User: The target is spinach protein ILITYHIA-like isoform X1, possibly a single domain of it.

Target sequence: MLKDKLKEEKFPDRESFTKALGRYMIYQIQSDTSSSSLHAQTVSSIVSALQDESSEVRRRALSALKAATKANPTAIMAHVSIFGHVLAERLKDGSTPVKLAAERCAVHAFQLTKGLYSEECALC

Starting minibinder: DVSEIIEELLKVFKPIVKTFKDKEIRKKLKKVYKRFKKAVKNKDPKKYREILRKLLYILIYAFFGPPSSEKIKETLKWAK

Backbone model:
């Protein structure tokens, strides 16, 4: 059950905020609410962290996305067009730790969702 | 060791290539796939990890990102 908004200003830095945001995202997709979906604000915050100027924030956001995909792949796939775009750009990231985190996240997503994808491609 | 992960991705990648309707995209993906397999056979991890990320980028845009033939063509140009 979602009760309070996660507020960035209550954290000493964006890195610790991003870690908490990841835990909050997992809480949302594992909740027993009538809707096991991510809230738009949580999606927006993760997308912002994936594009942060700090490589450690981007790396932590990728780690969070990977853990959330493991926890509930269906809930993450509901936002795949948004997460997919940002994840793809992190595969070209200038930071080696971020590139490797993006690689692990992408591999994991394909492994966990291979049975969910039809043989049809979205590209025509 | 990434070789088990690579083998699993190859199983996912091969049928996905068949689903692309654009012959130019399919042809270029097959070339990148062949370069990837050659780099793995030559035990060149720096090379095959780089190619792996390019393959993942293409796959993400095909299935997870905003789909666009123009974006895929641009990506294939980059992935060479």
């Amino acid at each position: 059950m979602l009760k309070d908004k996660l507020k960035e200003e209550k954290f000493p830095d964006r890195e610790s905020f991003t870690k908490a945001l990841g835990r909050y995202m997992i809480y949302q997709i594992q909740s027993d609410t009538s809707s096991s979906s991510l809230h738009a604000q949580t999606v927006s915050s993760i997308v912002s962290a994936l594009q942060d100027e700090s490589s450690e924030v981007r790396r932590r956001a990728l780690s969070a996305l990977k853990a959330a995909t493991k926890a509930n792949p269906t809930a993450i796939m509901a936002h795949v067009s948004i997460f997919g775009h940002v994840l793809a750009e992190r595969l070209k990231d200038g930071s080696t730790p971020v590139k490797l985190a993006a690689e692990r996240c992408a591999v994991h997503a394909f492994q966990l969702t291979k049975g969910l994808y039809s043989e049809e491609c979205a590209l025509c | 060791d990434v070789s088990e992960i690579i083998e699993e991705l190859l199983k996912v990648f091969k049928p996905i290539v068949k689903t692309f309707k654009d012959k130019e995209i399919r042809k270029k993906l097959k070339k990148v796939y062949k370069r990837f397999k050659k780099a793995v056979k030559n035990k060149d991890p720096k090379k095959y990890r780089e190619i792996l990320r390019k393959l993942l980028y293409i796959l993400i845009y095909a299935f997870f990102g905003p789909p666009s033939s123009e974006k895929i063509k641009e990506t294939l140009k980059w992935a060479k």

Advisor: All structures and binding outcomes here are computed predictions, not measurements.

User: Should I expect p.Glu8Lys/p.Leu52Trp in the binder to boost binding?

Advisor: No, expect a steep decline. In the starting design, Glu8 hydrogen-bonds to target Gln111 and Leu52 rests against target Glu103. The variant cannot be placed reliably, so crowding by tryptophan is only a guess. The starting design stays.

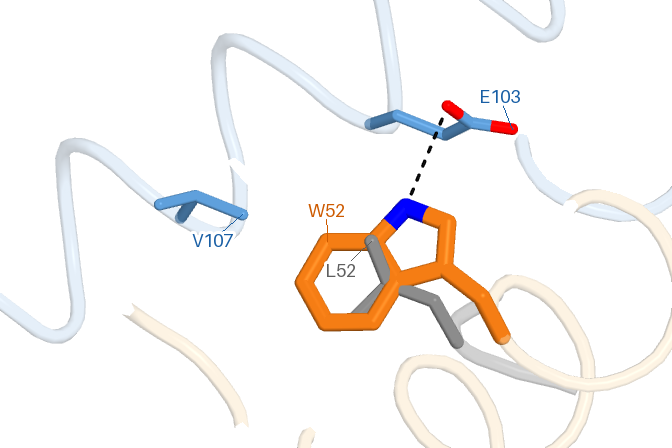
The p.Leu52Trp site near target Glu103 and Val107, with the old side chain gray, the new one orange and target residues blue. In every panel, a dashed line is a polar contact in that particular model; the discussion ignores those that don't recur across predictions.

User: What's the effect of p.Val12Glu/p.Arg49Asn?

Advisor: Negative, and strongly so in the prediction. Val12 grazes target Phe110, while Arg49 forms a salt bridge with target Glu103, which neutral asparagine cannot do. No dependable complex emerges, and both mutations are dropped.

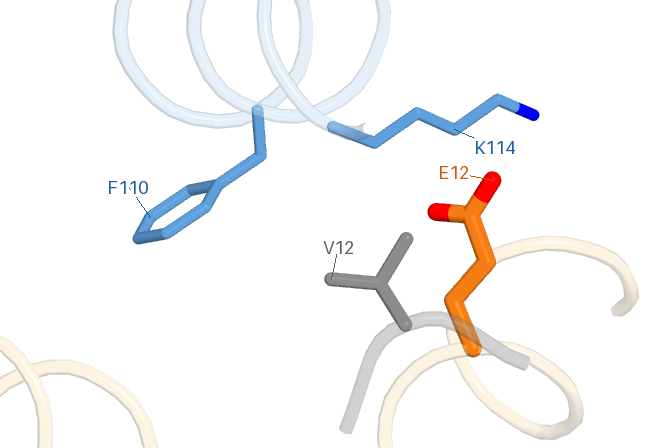
The p.Val12Glu variant laid onto the earlier pose, near target Phe110 and Lys114.

User: In what direction, if any, would p.Asp22Asn/p.Tyr61Ile move binding?

Advisor: Upward, as modelled. Loop position 22 has no lasting contact either way. Tyr61 hydrogen-bonds to target His85 and Glu89, whereas isoleucine only brushes target Ala88. Binder Phe64 meanwhile gains target Ser81 and His85, though the contacts don't clearly explain the improvement. This becomes the best design so far.

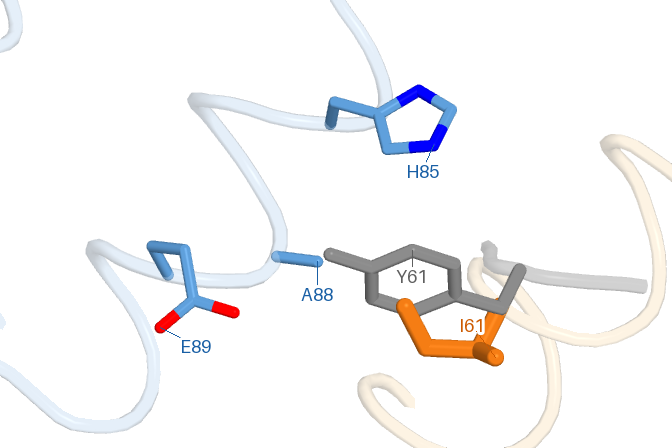
The p.Tyr61Ile site with target His85, Ala88 and Glu89.

User: Is p.Val40Ala/p.Phe64Trp likely to hurt the interaction?

Advisor: No, it is predicted to help. Position 40 stays off the interface. At the end of binder helix 3, Trp64 keeps target Val80 and Gly84 and trades Ser81 and His85 for Met77, Ala109 and Phe110. The larger ring plausibly fills this hydrophobic patch better, although the binder also repositions. Both mutations carry forward.

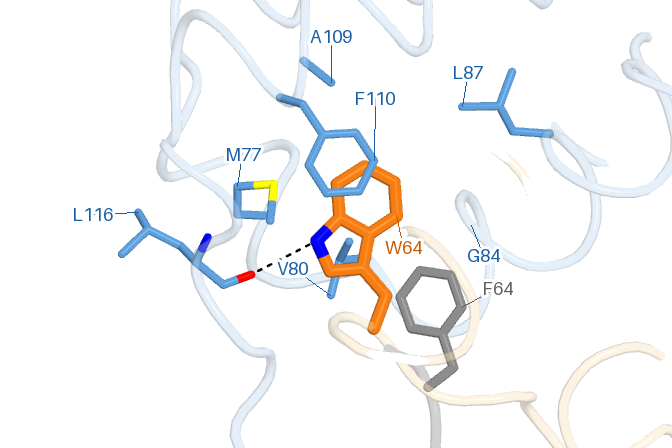
The p.Phe64Trp site with target Met77, Val80, Gly84, Ala109 and Phe110.

User: Rate p.Leu52Arg/p.Thr75Leu as a modification.

Advisor: Very harmful, most likely. Arg52 gains a salt bridge with target Glu103 but loses leucine's contact with target Val107, suggesting that a nonpolar fit matters more here than charge. Position 75 makes no lasting contact either way. The pair is discarded.

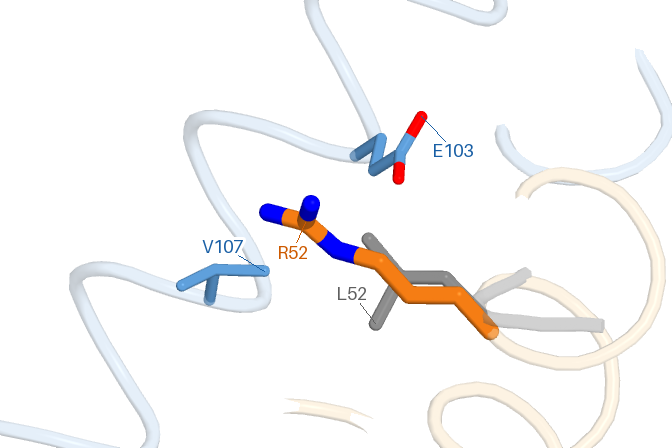
The p.Leu52Arg site with target Glu103 and Val107.

User: Should I expect p.Leu52Val/p.Phe63Tyr to boost binding?

Advisor: No, expect a decline from the best design so far. The shorter Val52 no longer reaches target Val107. Tyr63 gives up target Phe110 and Tyr117 for Leu123 and a backbone hydrogen bond with Ser118. Either loss could matter, and neither mutation is kept.

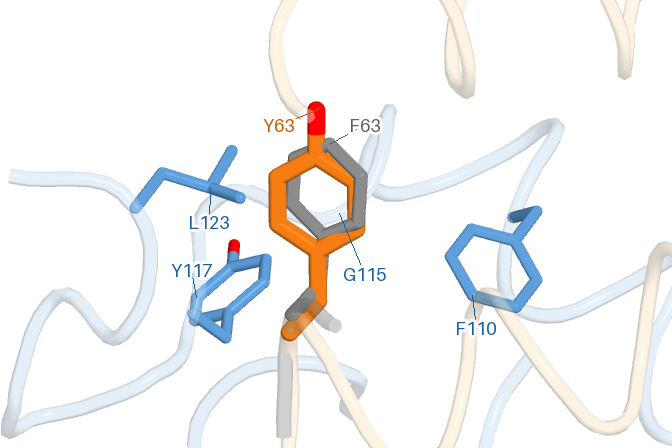
The p.Phe63Tyr site with target Phe110, Gly115, Tyr117 and Leu123.

User: What's the effect of p.Arg49Lys/p.Leu56Met?

Advisor: Negative, with a large predicted drop. Lys49 preserves the salt bridge to target Glu103 but loses Leu100. Met56, midway along helix 3, gains target Phe110 while losing Leu91 and Glu103. Similar chemistry apparently cannot replace the original shapes, so this candidate is set aside.

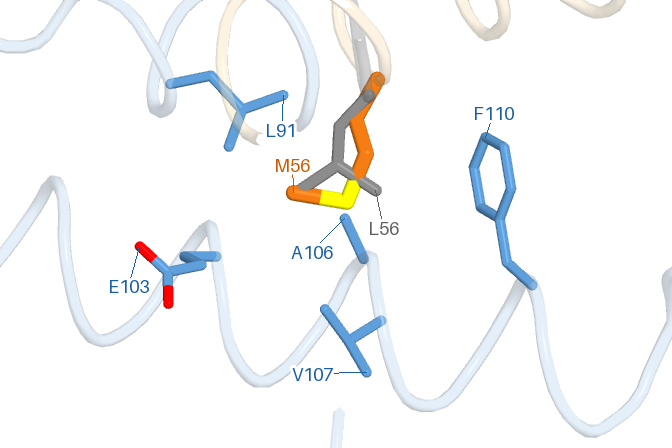
The p.Leu56Met site with target Leu91, Glu103, Ala106, Val107 and Phe110.

User: Which way would p.Arg49Leu/p.Thr75Arg move binding?

Advisor: Sharply downward, by prediction. Leucine cannot reproduce Arg49's charge pairing with target Glu103, and Thr75 has no stable contact to lose. The variant's placement is too uncertain to confirm a cause, and it goes no further.

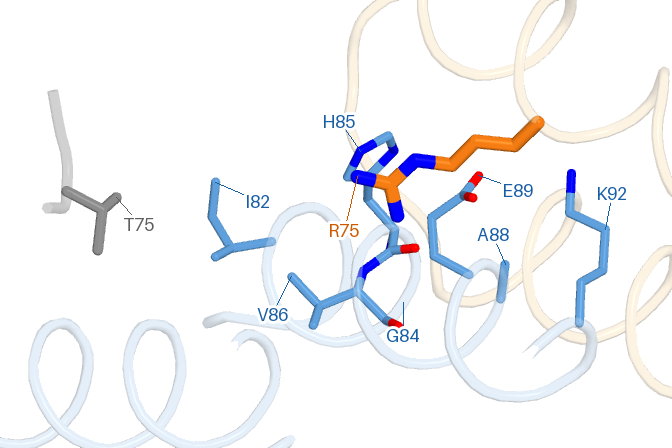
The p.Thr75Arg variant laid onto the earlier pose, near target His85, Ala88, Glu89 and Lys92.

User: Is p.Glu8Phe/p.Ile60Val likely to hurt the interaction?

Advisor: Yes, it likely does. Phe8 exchanges the hydrogen bond to target Gln111 for contact with Val107 and Phe110. Val60, a methyl group smaller than isoleucine, loses target Leu87, perhaps leaving a gap. The best design so far stands.

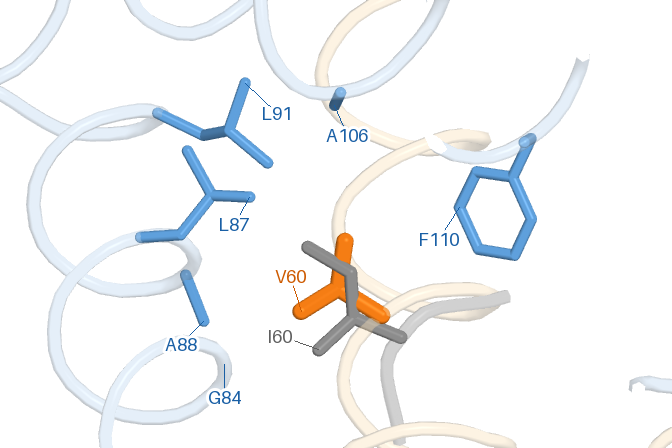
The p.Ile60Val site with target Gly84, Leu87, Ala88 and Phe110.

User: Rate p.Phe20Glu/p.Pro67Gly.

Advisor: Very harmful, most likely. Both sit in binder loops, Phe20 against target Tyr117 and Cys124, and Pro67 against target His85. Neither replacement holds a contact, and glycine may also loosen its loop. Both are rejected.

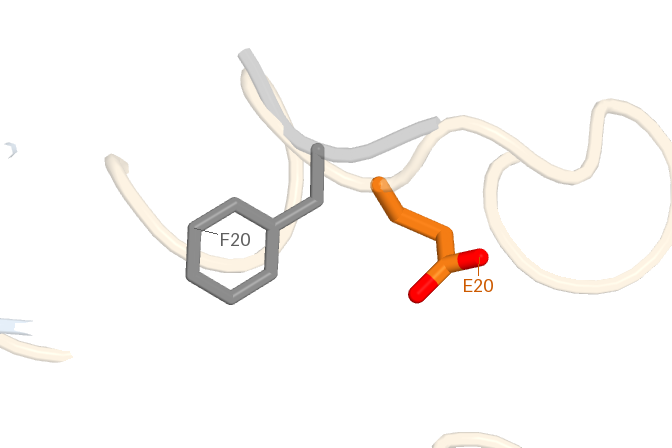
The p.Phe20Glu site, with the old binder laid onto the new pose and no target residue near enough to draw.

User: Should I expect p.Ile61Gln/p.Pro66His to boost binding?

Advisor: No, expect a decline. Neither original residue holds a contact, while Gln61 meets target Ala88 and His66 meets target Glu120 and Cys124. However, the binder moves, and its Phe13 and Phe63 leave target Phe110, which may offset those gains. The mutations are not retained.

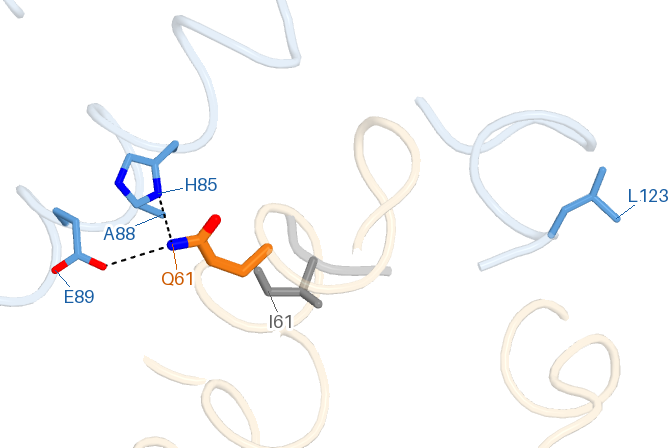
The p.Ile61Gln site with target His85, Ala88, Glu89 and Leu123.

User: What's the effect of p.Phe13Tyr/p.Arg49Lys?

Advisor: Negative, and the computed loss is large. In helix 1, Phe13 touches target Phe110, Lys114 and Gly115, but the more polar tyrosine holds none of them. Lys49 again keeps the salt bridge and loses target Leu100, hinting that arginine supplies reach as well as charge. Neither is adopted.

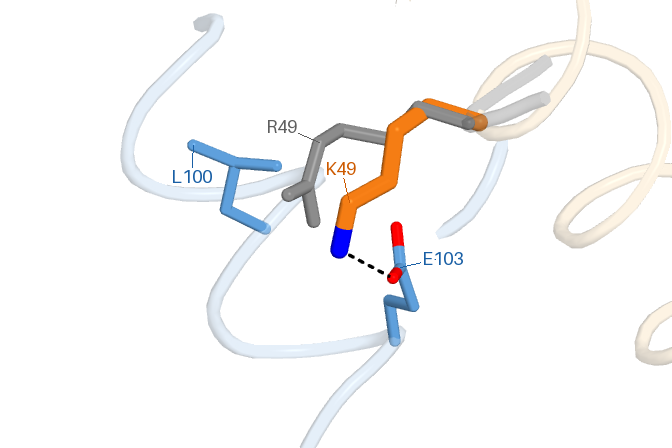
The p.Arg49Lys site with target Leu100 and Glu103.

User: In what direction would p.Arg53Gln/p.Ala79Tyr move binding?

Advisor: Far downward, as modelled. Arg53 forms a salt bridge with target Glu103, despite the like charge of target Lys99 nearby. Gln53 instead hydrogen-bonds to the backbone of target Leu91, seemingly a poor exchange. Position 79 has no lasting contact either way. This candidate is dropped.

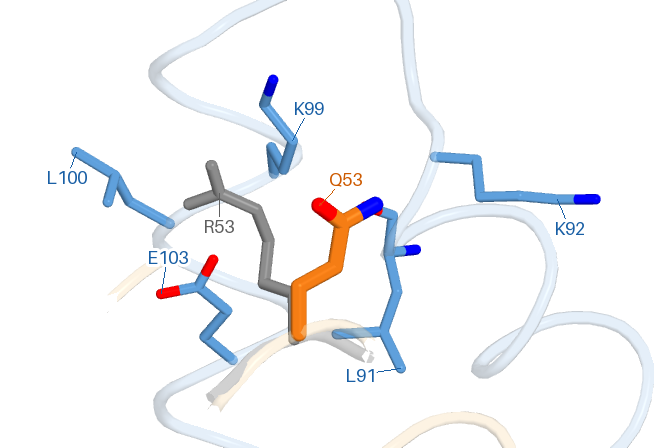
The p.Arg53Gln site with target Leu91, Lys99 and Glu103.

User: Is p.Arg49Val/p.Leu56Trp likely to hurt the interaction?

Advisor: Yes, a severe loss is predicted. Valine removes a positive partner for target Glu103, and tryptophan may overfill Leu56's place among target Leu91, Ala106 and Val107. With no trustworthy arrangement for the variant, both explanations are tentative. The pair is discarded.

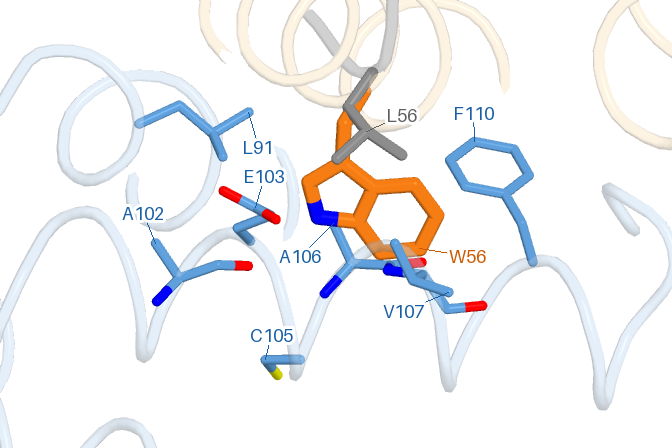
The p.Leu56Trp variant laid onto the earlier pose, near target Leu91, Glu103, Ala106 and Val107.

User: Rate p.Phe63Ala/p.Pro67His.

Advisor: Harmful, most likely. Ala63 keeps target Tyr117 but loses the ring's contacts with Phe110 and Gly115, and His67 lacks proline's contact with target His85. The reduced contact surface may be responsible. The best design so far is unchanged.

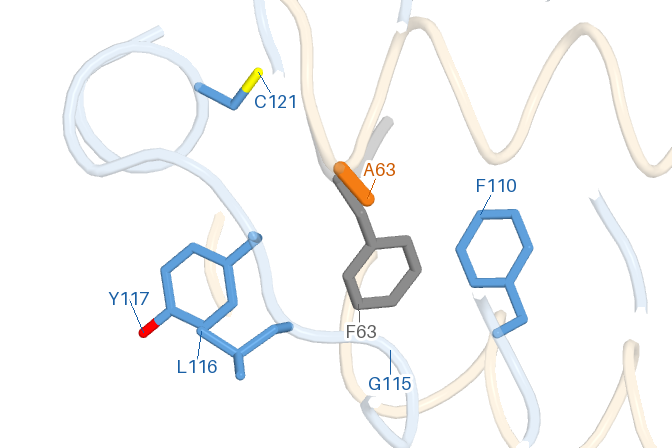
The p.Phe63Ala site with target Phe110, Gly115 and Tyr117.

User: Should I expect p.Leu59Met/p.Gly65Phe to boost binding?

Advisor: Yes, a boost is likely. Met59 touches target Phe110 as leucine does. Just past helix 3, Gly65 only skims target Cys121, whereas Phe65 covers target Ser81, Gly84 and His85, where small side chains plausibly leave room for a ring. The binder also resettles, its Leu9 and Leu56 replacing Phe13 and Phe63 against target Phe110. Both mutations carry forward.

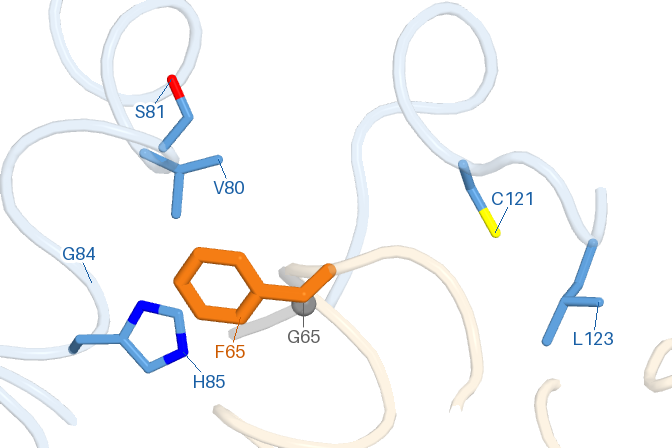
The p.Gly65Phe site with target Val80, Ser81, Gly84 and His85.

User: What's the effect of p.Phe65Glu/p.Lys71Thr?

Advisor: Negative, by a wide predicted margin. Glu65 keeps target His85 but loses Ser81 and Gly84, and Thr71 loses lysine's faint contact with the same histidine. This supports the value of a ring at 65, without isolating it. Neither mutation is kept.

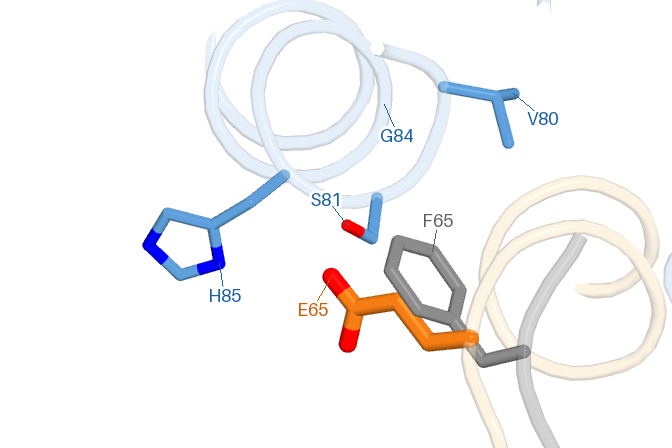
The p.Phe65Glu site with target Val80, Ser81, Gly84 and His85.

User: Which design is best overall, and what does this target want?

Advisor: The best carries p.Asp22Asn/p.Val40Ala/p.Leu59Met/p.Tyr61Ile/p.Phe64Trp/p.Gly65Phe. It is predicted to bind far better than the start, with a confidently modelled interface.

Final sequence: DVSEIIEELLKVFKPIVKTFKNKEIRKKLKKVYKRFKKAAKNKDPKKYREILRKLLYIMIIAFWFPPSSEKIKETLKWAK

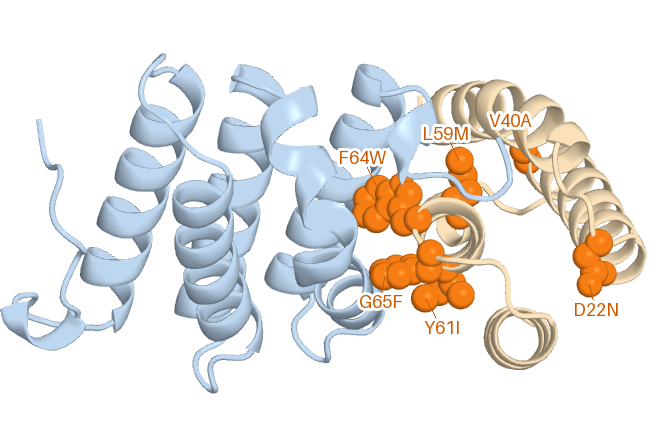
The final complex, with the target pale blue, the binder pale orange and side chains that differ from the start as orange spheres.

Because mutations come in pairs, preferences at single positions remain inferences. The predictions favor an interface carried by binder helix 3, with arginines at 49 and 53 pairing with target Glu103. They favor medium-sized hydrophobic residues along its middle: Leu52 by target Val107, and Leu56, Met59 and Ile60 around target Phe110. At its end they favor large aromatics, with Trp64 in the patch bounded by target Met77, Val80 and Phe110, and Phe65 over target Ser81, Gly84 and His85. Binder Tyr57 adds a hydrogen bond to target Glu89, and Glu8 in helix 1 adds one to target Gln111.

The predictions argue against replacing either arginine, even with lysine at 49, against altering Leu52 or Leu56, and against shortening Ile60. They also disfavor swapping Phe20 or Phe65 for glutamate, or Phe63 for alanine or tyrosine.